User: The target is a DUF4258 domain-containing protein from Flavobacteriaceae. Its site spans helix, strand and loop residues, and the binder is an antibody Fv.

Target sequence: MIKDLQTNYLKKGMKLNDVEKLLGENQLTGEEDSIQLQYEIYTDYGSDIDPVETKTFIVNFKADSTLINTHVYHWTK

Starting binder: VH: QVQLQESGPGLVKPSQTLSLTCSFSGFSFLTDRAGIGWIRQPSGKGLEWLAHISYEDNKTYNPSLKSRLTISKDTSKNQVSLKITSVTAADTAVYFCAHGYGNIPGYYYWGQGTLVTVSS VL: DIQMTQSTSSLSASVGDRVTITCRASQSSGLYLNWYQQKPGKAVKLLIYYAKLLRSGVPSRFSGSGSGTDYTLTISSLQQEDFATYFCQQFDDYSATFGQGTKLEIK

Folding the sequences together gives this model.
């Protein structure tokens, strides 16, 4: 699913509004010269209150709101 | 350290051409993929977007004023210029230049503005 | 093109109040909306970009919300320095339109 999004649906130069429409709103973050959409793939809590593993799909944009690239951020405790 | 400063004639007679200059520092137009816009504000009124020029020399204009507006840049002088032809009293306003990125007319840094009065 | 309406031209509030300023687009603008603050004698400041992003250096009491046609700027606990006029602005690759502005007056 993620590979198919990266290969077939998410192209360099796509506009922020079009990507949000496709993937839905999750978390928007940014700095002055960059914009990032974050989409939670999963969070595993194990038997803890705090997460022990997360995967997040990241879509990066220029300040002009055009798509640069995508990647998966994977974090484990 | 992005800085922008507008300069203009202060007073212009009706039917003349108003020329404005935006001098900027703290960024490179090409390397930083910049854009510069012009916005005006008549006394006691709201903001009106006028024009935008990108690092690629792409130019966009407020459709209601397009026939009277010309925006240009001189990268050797770090300047962007706006001309407004055939001015009337309705063109009396504070004129701002402002900095953004590429073609997007959203602005991160603004000049202090320069007042232009159109009067006989 | 898109018309932007800020239906409240002036709003009075006290320090510590939660303040909400609204802006309506005549058609959907998605995330392509900015909020600016204007004070007499000072440069216009960008507060919120792309509807929801807080610009670096802007106090965290400011937030933006909305997508589509209805947008809000919220100040969670009003401070004396927040007396200003607030403008929304929608945009695309070739045009921009400002709302009429909302002047926030502190009682």
């Amino acid at each position: 699913m993620i590979k198919d999004l990266q290969t077939n649906y998410l192209k360099k130069g796509m506009k922020l509004n079009d990507v949000e429409k496709l993937l839905g709103e999750n978390q928007l973050t940014g700095e002055e010269d960059s914009i990032q959409l974050q989409y939670e793939i999963y969070t595993d809590y194990g038997s803890d209150i705090d997460p022990v593993e997360t995967k997040t799909f990241i879509v990066n944009f220029k300040a002009d709101s055009t798509l640069i690239n995508t990647h998966v951020y994977h974090w484990t405790k | 350290q992005v800085q922008l400063q507008e300069s203009g004639p202060g007073l212009v007679k009706p039917s003349q051409t108003l020329s404005l200059t935006c001098s900027f520092s703290g960024f490179s137009f090409l390397t930083d993929r910049a854009g510069i816009g012009w916005i005006r504000q008549p006394s006691g009124k709201g903001l009106e977007w006028l024009a935008h020029i990108s690092y690629e020399d792409n130019k966009t204009y407020n459709p209601s004023l397009k026939s009277r507006l010309t925006i240009s840049k001189d990268t050797s002088k770090n300047q962007v210029s706006l001309k407004i032809t055939s001015v009337t009293a309705a063109d009396t306003a504070v004129y701002f230049c402002a900095h953004g990125y590429g073609n997007i007319p959203g602005y991160y840094y603004w000049g202090q503005g320069t007042l232009v009065t159109v009067s006989s | 093109d898109i018309q932007m309406t800020q239906s409240t031209s002036s709003l009075s509030a006290s320090v510590g109040d939660r303040v909400t300023i609204t802006c309506r687009a005549s058609q959907s603008s998605g995330l392509y909306l900015n909020w600016y603050q204007q004070k007499p004698g000072k440069a216009v400041k960008l507060l919120i970009y792309y509807a929801k992003l807080l610009r670096s250096g802007v106090p965290s009491r400011f937030s933006g919300s909305g997508s589509g046609t209805d947008y809000t700027l919220t100040i969670s606990s009003l401070q004396q320095e927040d007396f200003a006029t607030y403008f929304c602005q929608q945009f695309d690759d070739y045009s921009a339109t400002f709302g009429q502005g909302t002047k926030l007056e502190i009682k």

How should I read the comparisons?

Model: All structures and effects on binding are a prediction model's plausible guesses, not measurements. Each round is compared with the baseline, the best design so far. Numbering is sequential along each chain and follows no antibody scheme.

User: After heavy-chain Y109R and light-chain K52E, does the antibody bind more or less avidly?

Model: Far less avidly, the prediction suggests, so neither is kept. Heavy-chain Tyr109 rests against and hydrogen-bonds to target Glu32, while light-chain Lys52 forms a salt bridge with target Glu25. The variant cannot be placed reliably. Losing the ring or setting two acids together could each be responsible.

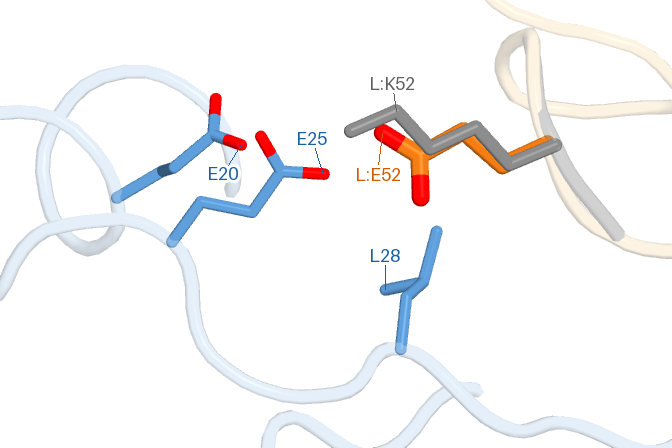
Light-chain K52E is overlaid on the baseline pose, with the old side chain gray, the new one orange, and target Glu20, Glu25 and Leu28 blue. Each close-up shows one of several predicted models, with close polar atoms joined by dashes; the text goes by what most predictions agree on, which may be fewer bonds.

User: Tell me what heavy-chain Y108V does to affinity.

Model: It leaves predicted affinity about the same, and the baseline stays. The CDR-H3 tyrosine leans on target Glu32, whereas valine makes no lasting contact, so that packing seems dispensable.

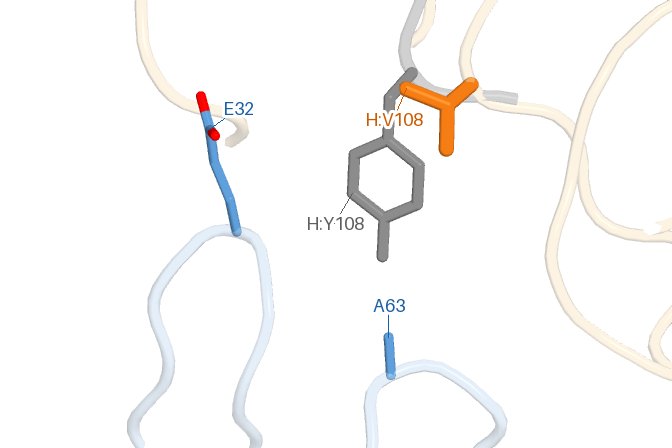
Heavy-chain Y108V is shown with target Glu32 and Ala63.

User: Would light-chain Y32T help or hurt the interaction?

Model: Hurt, by prediction, so tyrosine stays. From CDR-L1 it lies against target Leu16 and Asn17 and hydrogen-bonds to Ser65. Threonine leaves the pose uncertain. It keeps a hydroxyl but is probably too short to span those residues.

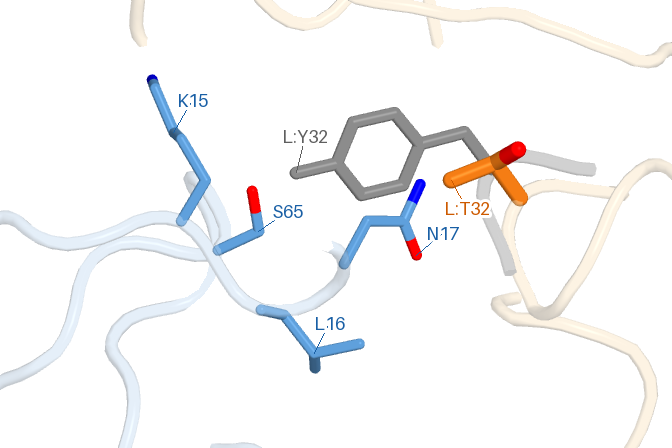
Light-chain Y32T is shown with target Leu16, Asn17 and Ser65.

User: With light-chain Y32E and L53Y, is binding tighter or weaker?

Model: Much weaker, as modelled, and both are dropped. One removes the ring lying on target Leu16 and Asn17. The other enlarges a CDR-L2 leucine nestled among target Leu28, Thr29, Gly30 and Ile35. No dependable pose emerges, and this round cannot separate their effects.

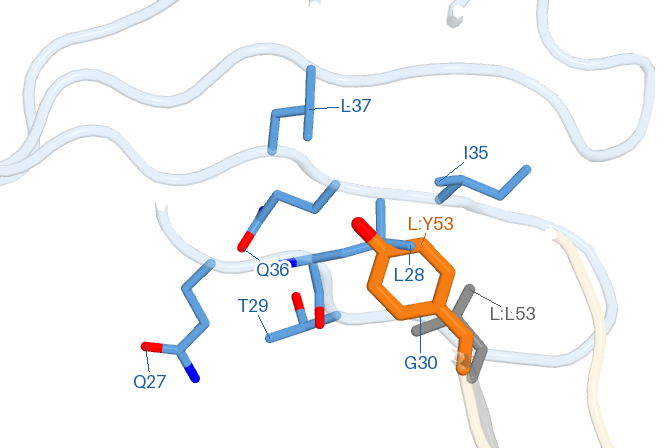
Light-chain L53Y is overlaid on the baseline pose near target Leu28, Thr29, Gly30 and Ile35.

User: What does light-chain Y50V do to affinity?

Model: Computed affinity hardly moves, so the baseline stands. Valine preserves the tyrosine's packing on target Leu16 and Ile35, but loses its contact with Ser65 and its hydrogen bond to the Ala63 backbone. Light-chain Lys52 and Asp93 gain packing on target Leu28 and Lys15, respectively. These gains may compensate, or the hydrophobic contact may be enough.

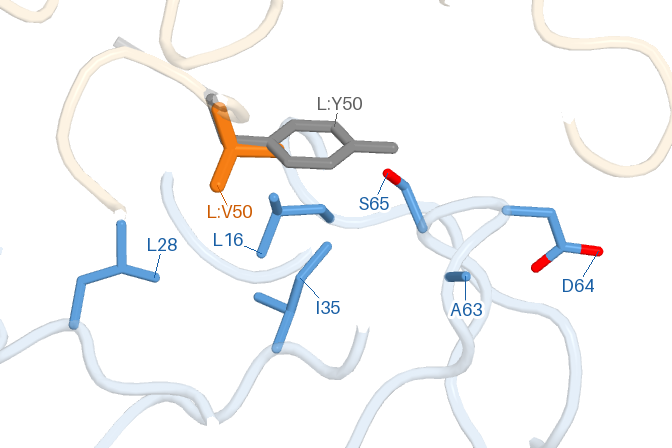
Light-chain Y50V is shown with target Leu16, Ile35, Ala63 and Ser65.

User: Would light-chain L53F help or hurt?

Model: It is predicted to hurt badly and is set aside. Leucine fits against target Leu28 through Gly30 and Ile35, but phenylalanine yields no trustworthy pose. Both are hydrophobic, which suggests that size and shape matter here.

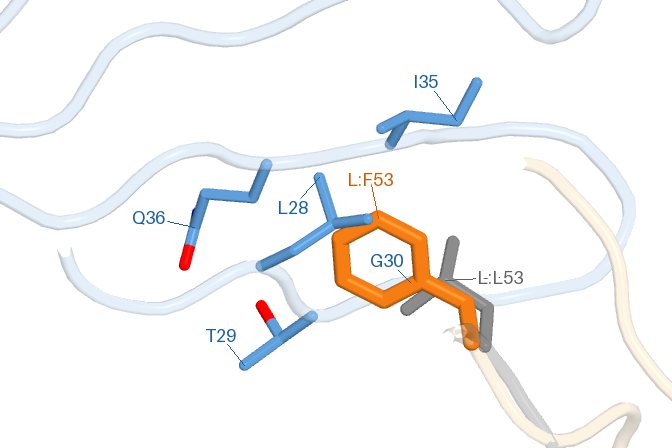
Light-chain L53F is overlaid on the baseline pose beside target Leu28, Gly30 and Ile35.

User: After light-chain L31W, does it bind more or less avidly?

Model: Apparently neither; predicted binding looks unchanged, and leucine stays. In CDR-L1 it touches target Leu16 and Glu20, with a backbone hydrogen bond to Asn17. Tryptophan rests on target Leu28 instead.

Elsewhere, light-chain Tyr32 gains a hydrogen bond to target Glu20, and heavy-chain Arg33 packs against target Lys62. Light-chain Tyr50 and Leu53 lose contact with target Ser65 and Ile35, respectively. The gains and losses plausibly cancel.

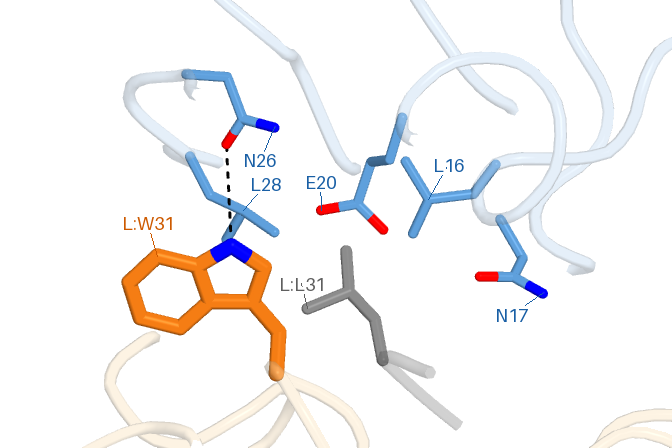
Light-chain L31W is shown with target Leu16, Asn17, Glu20 and Leu28.

User: Tell me what light-chain L53K does to affinity.

Model: It sharply lowers predicted affinity and is not kept. The complex has no reliable arrangement. Lysine is flexible, but it would bring a charge to where leucine meets target Leu28 and Ile35, and shedding water from that charge is probably costly.

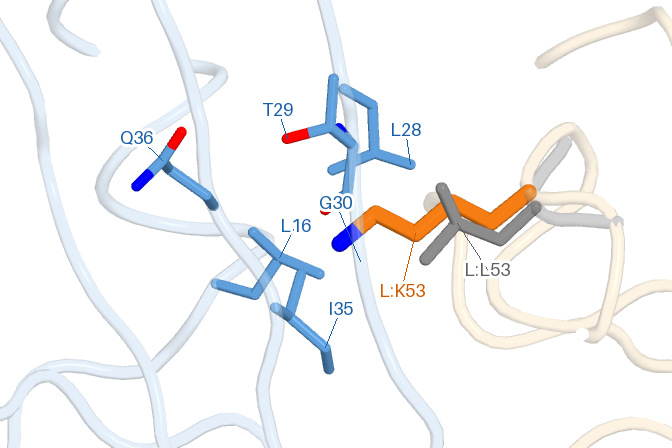
Light-chain L53K is overlaid on the baseline pose near target Leu28, Thr29 and Ile35.

User: Does heavy-chain Y109K help or hurt?

Model: It hurts greatly in the prediction, so tyrosine remains. Lysine might in principle pair with target Glu32, yet no convincing pose appears. Positive charge seems a poor substitute for the tyrosine's packing and hydrogen bond there.

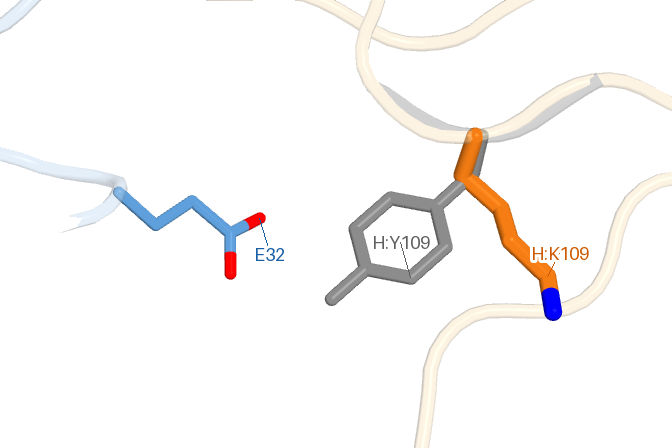
Heavy-chain Y109K is overlaid on the baseline pose beside target Glu32.

User: After heavy-chain Y109G with light-chain L53F, is binding more or less avid?

Model: Far less avid, as computed, and neither carries forward. Glycine removes the side chain that meets target Glu32, phenylalanine replaces the leucine beside target Leu28 and Ile35, and the pose is unresolved. Light-chain L53F already fares very poorly alone, so the glycine's own cost is unknown.

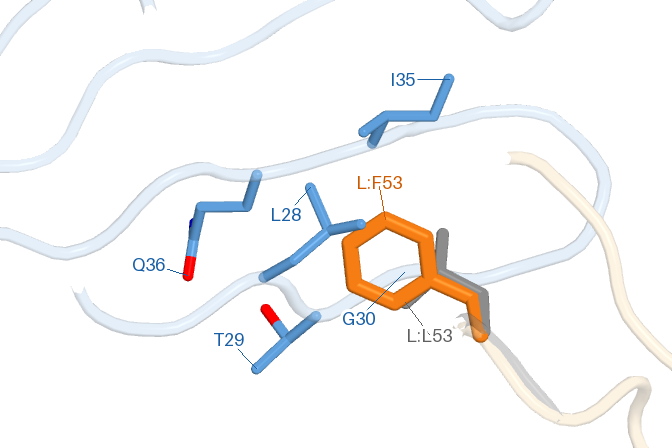
Light-chain L53F from this pair is overlaid on the baseline pose near target Leu28, Gly30 and Ile35.

User: What do heavy-chain R33D and I36V do to affinity?

Model: They raise predicted affinity, and both enter the baseline. In CDR-H1, Arg33 holds a positive charge near target Lys62, and aspartate turns that likely repulsion into a salt bridge. Heavy-chain position 36 has no steady target contact with either side chain. The charge reversal is the likelier explanation, though neither mutation is tested alone.

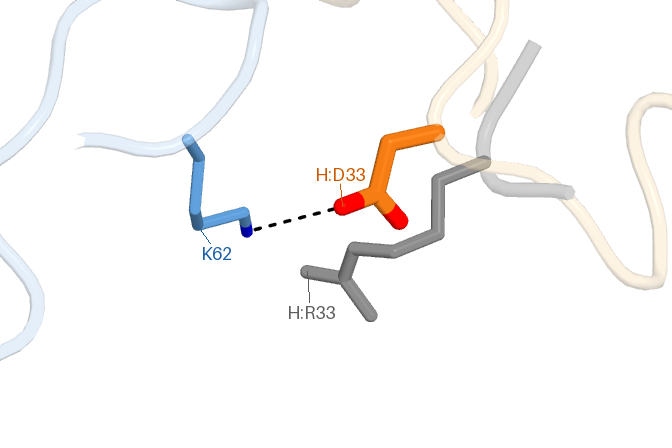
Heavy-chain R33D is shown with target Lys62.

User: Would light-chain Y32H help or hurt?

Model: Hurt severely, according to the prediction, so the baseline holds. The variant has no credible placement. Histidine is aromatic but smaller and more polar than tyrosine, and it may be unable to cover target Leu16 and Asn17 while reaching Ser65.

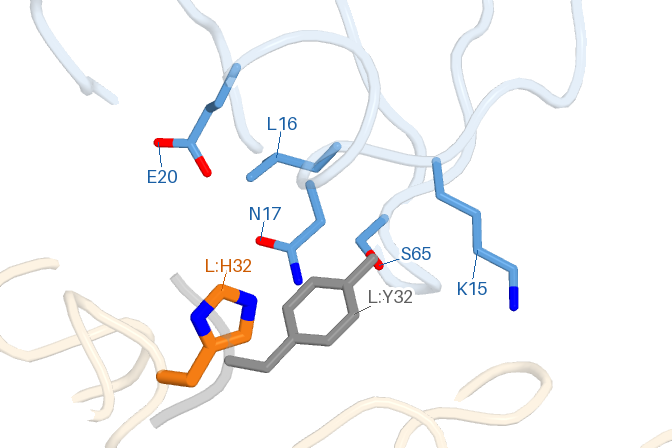
Light-chain Y32H is shown with target Leu16, Asn17 and Ser65.

User: With light-chain L31N, does it bind more or less tightly?

Model: Much less tightly, as modelled, so leucine is retained. In this baseline it touches target Leu16, Glu20 and Leu28 and has its backbone hydrogen bond to Asn17. Asparagine gives no settled pose. Its size is similar, so lost hydrophobic surface is a likely cause.

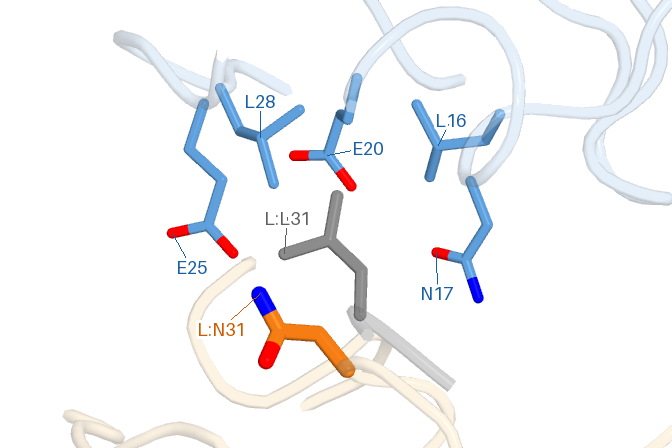
Light-chain L31N is shown with target Leu16, Glu20 and Leu28.

User: Tell me what light-chain L31D does to affinity.

Model: It lowers computed affinity steeply and is discarded. Again the pose is uncertain. Aspartate presumably sacrifices the leucine's packing on target Leu16 and Leu28, and it may also repel target Glu20.

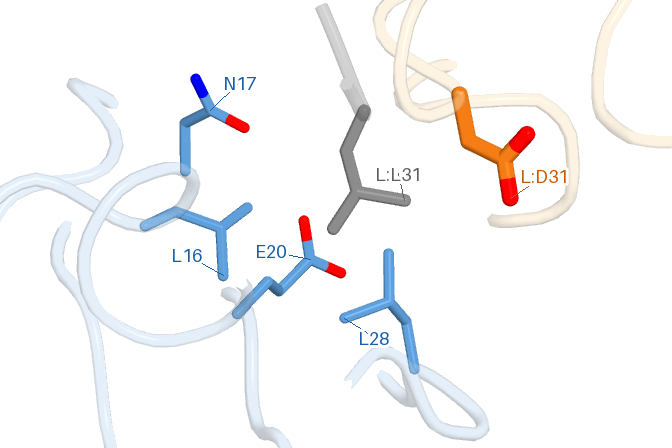
Light-chain L31D is shown with target Leu16, Glu20 and Leu28.

User: Would light-chain G30Q help or hurt?

Model: It is expected to hurt, so glycine stays. Glycine only grazes target Asn17, while glutamine packs against Asn17 and Lys21, and light-chain Tyr32 gains a hydrogen bond to the target's Asn17 backbone. However, light-chain Ser29 and Leu31 lose their backbone hydrogen bonds to target Asn17, and that leucine leaves target Leu16. The added side chain seems to unseat the loop.

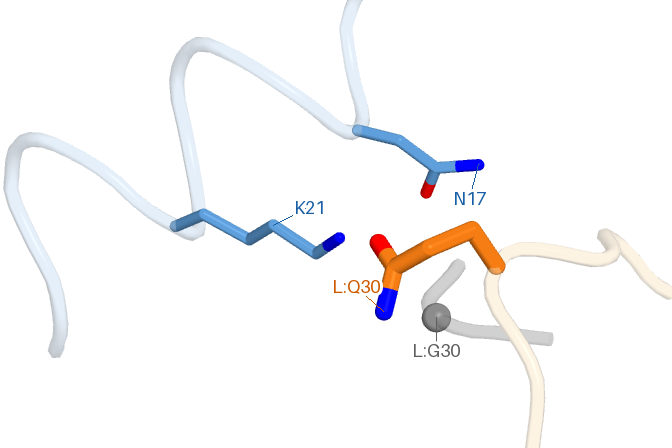
Light-chain G30Q is shown with target Asn17 and Lys21.

User: After light-chain L31I and Y32W, is binding more or less avid?

Model: Far less avid in the prediction, and both are dropped. The original pair covers target Leu16, Asn17, Glu20 and Leu28 and hydrogen-bonds to Ser65. The new pair cannot be positioned with confidence. Isoleucine branches nearer the backbone, and tryptophan is bulkier and lacks the hydroxyl, so either could spoil the fit.

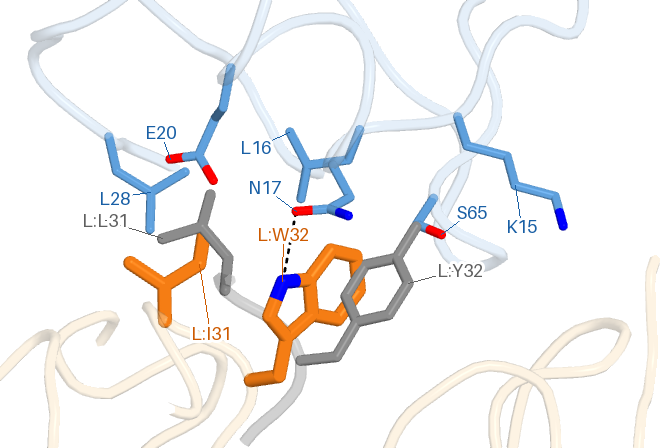
Light-chain L31I and Y32W are shown with target Leu16, Asn17, Glu20 and Ser65.

User: What does heavy-chain I104D do to affinity?

Model: It raises predicted affinity and joins the baseline. The CDR-H3 isoleucine rests on target Asp64, whereas aspartate forms a salt bridge with target Lys15 and a hydrogen bond to Ser65. Light-chain Tyr32 also gains packing on target Lys15 and a hydrogen bond to the Leu16 backbone. This polar patch appears to prefer a partner for its charged and hydroxyl groups.

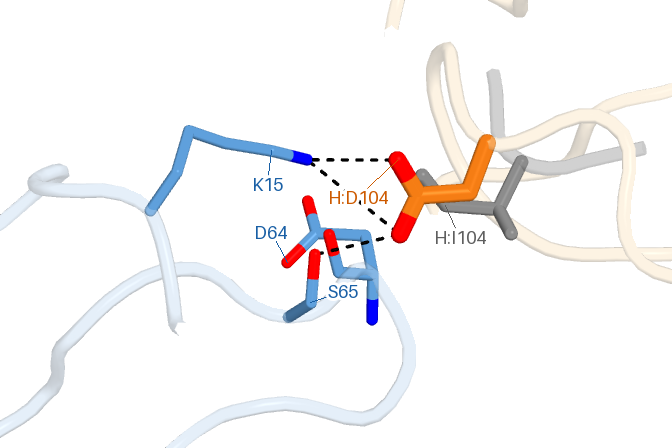
Heavy-chain I104D is shown with target Lys15, Asp64 and Ser65.

User: Would light-chain S29I help or hurt?

Model: Help, by prediction, and it is kept. Serine and isoleucine make the same backbone hydrogen bond to target Asn17, so local contacts do not explain the gain.

Farther off, heavy-chain Tyr101 moves its hydrogen bond from target Asp33 to Glu32, and both it and heavy-chain Tyr108 gain packing on that glutamate. Light-chain Tyr49 loses a hydrogen bond to the target's Ser34 backbone, and light-chain Asp93 loses its salt bridge with target Lys15.

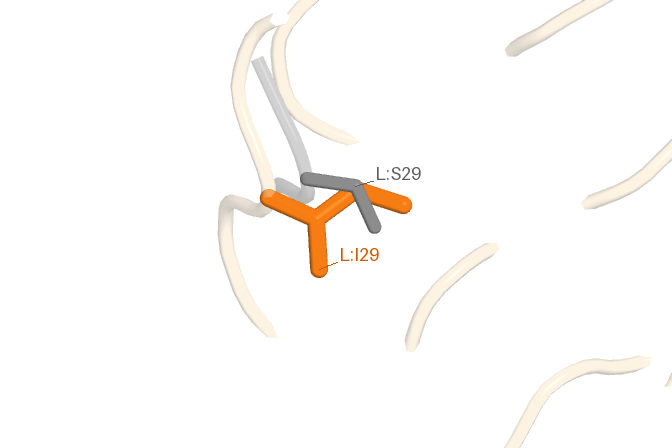
Light-chain S29I is shown with no target residue close enough to draw.

User: Which design comes out best overall?

Model: The one carrying heavy-chain R33D, I36V and I104D with light-chain S29I. It is predicted to bind far better than the start, with moderate confidence in the modelled interface.

Its sequence: VH: QVQLQESGPGLVKPSQTLSLTCSFSGFSFLTDDAGVGWIRQPSGKGLEWLAHISYEDNKTYNPSLKSRLTISKDTSKNQVSLKITSVTAADTAVYFCAHGYGNDPGYYYWGQGTLVTVSS VL: DIQMTQSTSSLSASVGDRVTITCRASQSIGLYLNWYQQKPGKAVKLLIYYAKLLRSGVPSRFSGSGSGTDYTLTISSLQQEDFATYFCQQFDDYSATFGQGTKLEIK

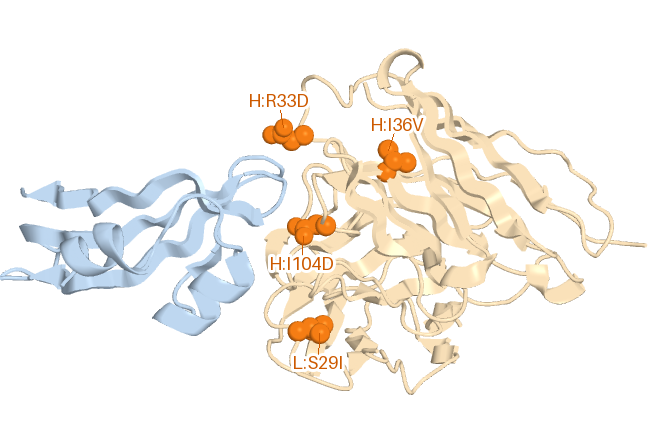
The whole complex shows the target in pale blue, the binder in pale orange, and side chains differing from the start as orange spheres.

User: What does this target want from a binder?

Model: The predictions favor acids facing its lysines: heavy-chain Asp104 at target Lys15 and, probably, heavy-chain Asp33 at target Lys62. They also favor closely fitted light-chain packing, with Leu53 on target Leu28 and Thr29, Tyr32 across target Leu16, Asn17 and Ser65, and a hydrophobic residue at position 31, where leucine and tryptophan both serve. In that loop, glycine is preferred at position 30 and, for unclear reasons, isoleucine at 29.

Around target Glu32, the best design places heavy-chain Tyr101 and Tyr108 with light-chain Tyr49 and Arg55. Heavy-chain Tyr109 looks worth keeping, although it has no steady contact in that design. Heavy-chain position 108 and light-chain position 50 each tolerate valine in the starting design.

The predictions disfavor aromatic rings or lysine at light-chain 53, small polar or acidic residues at light-chain 31, replacing light-chain Tyr32, and positive charge at heavy-chain 109.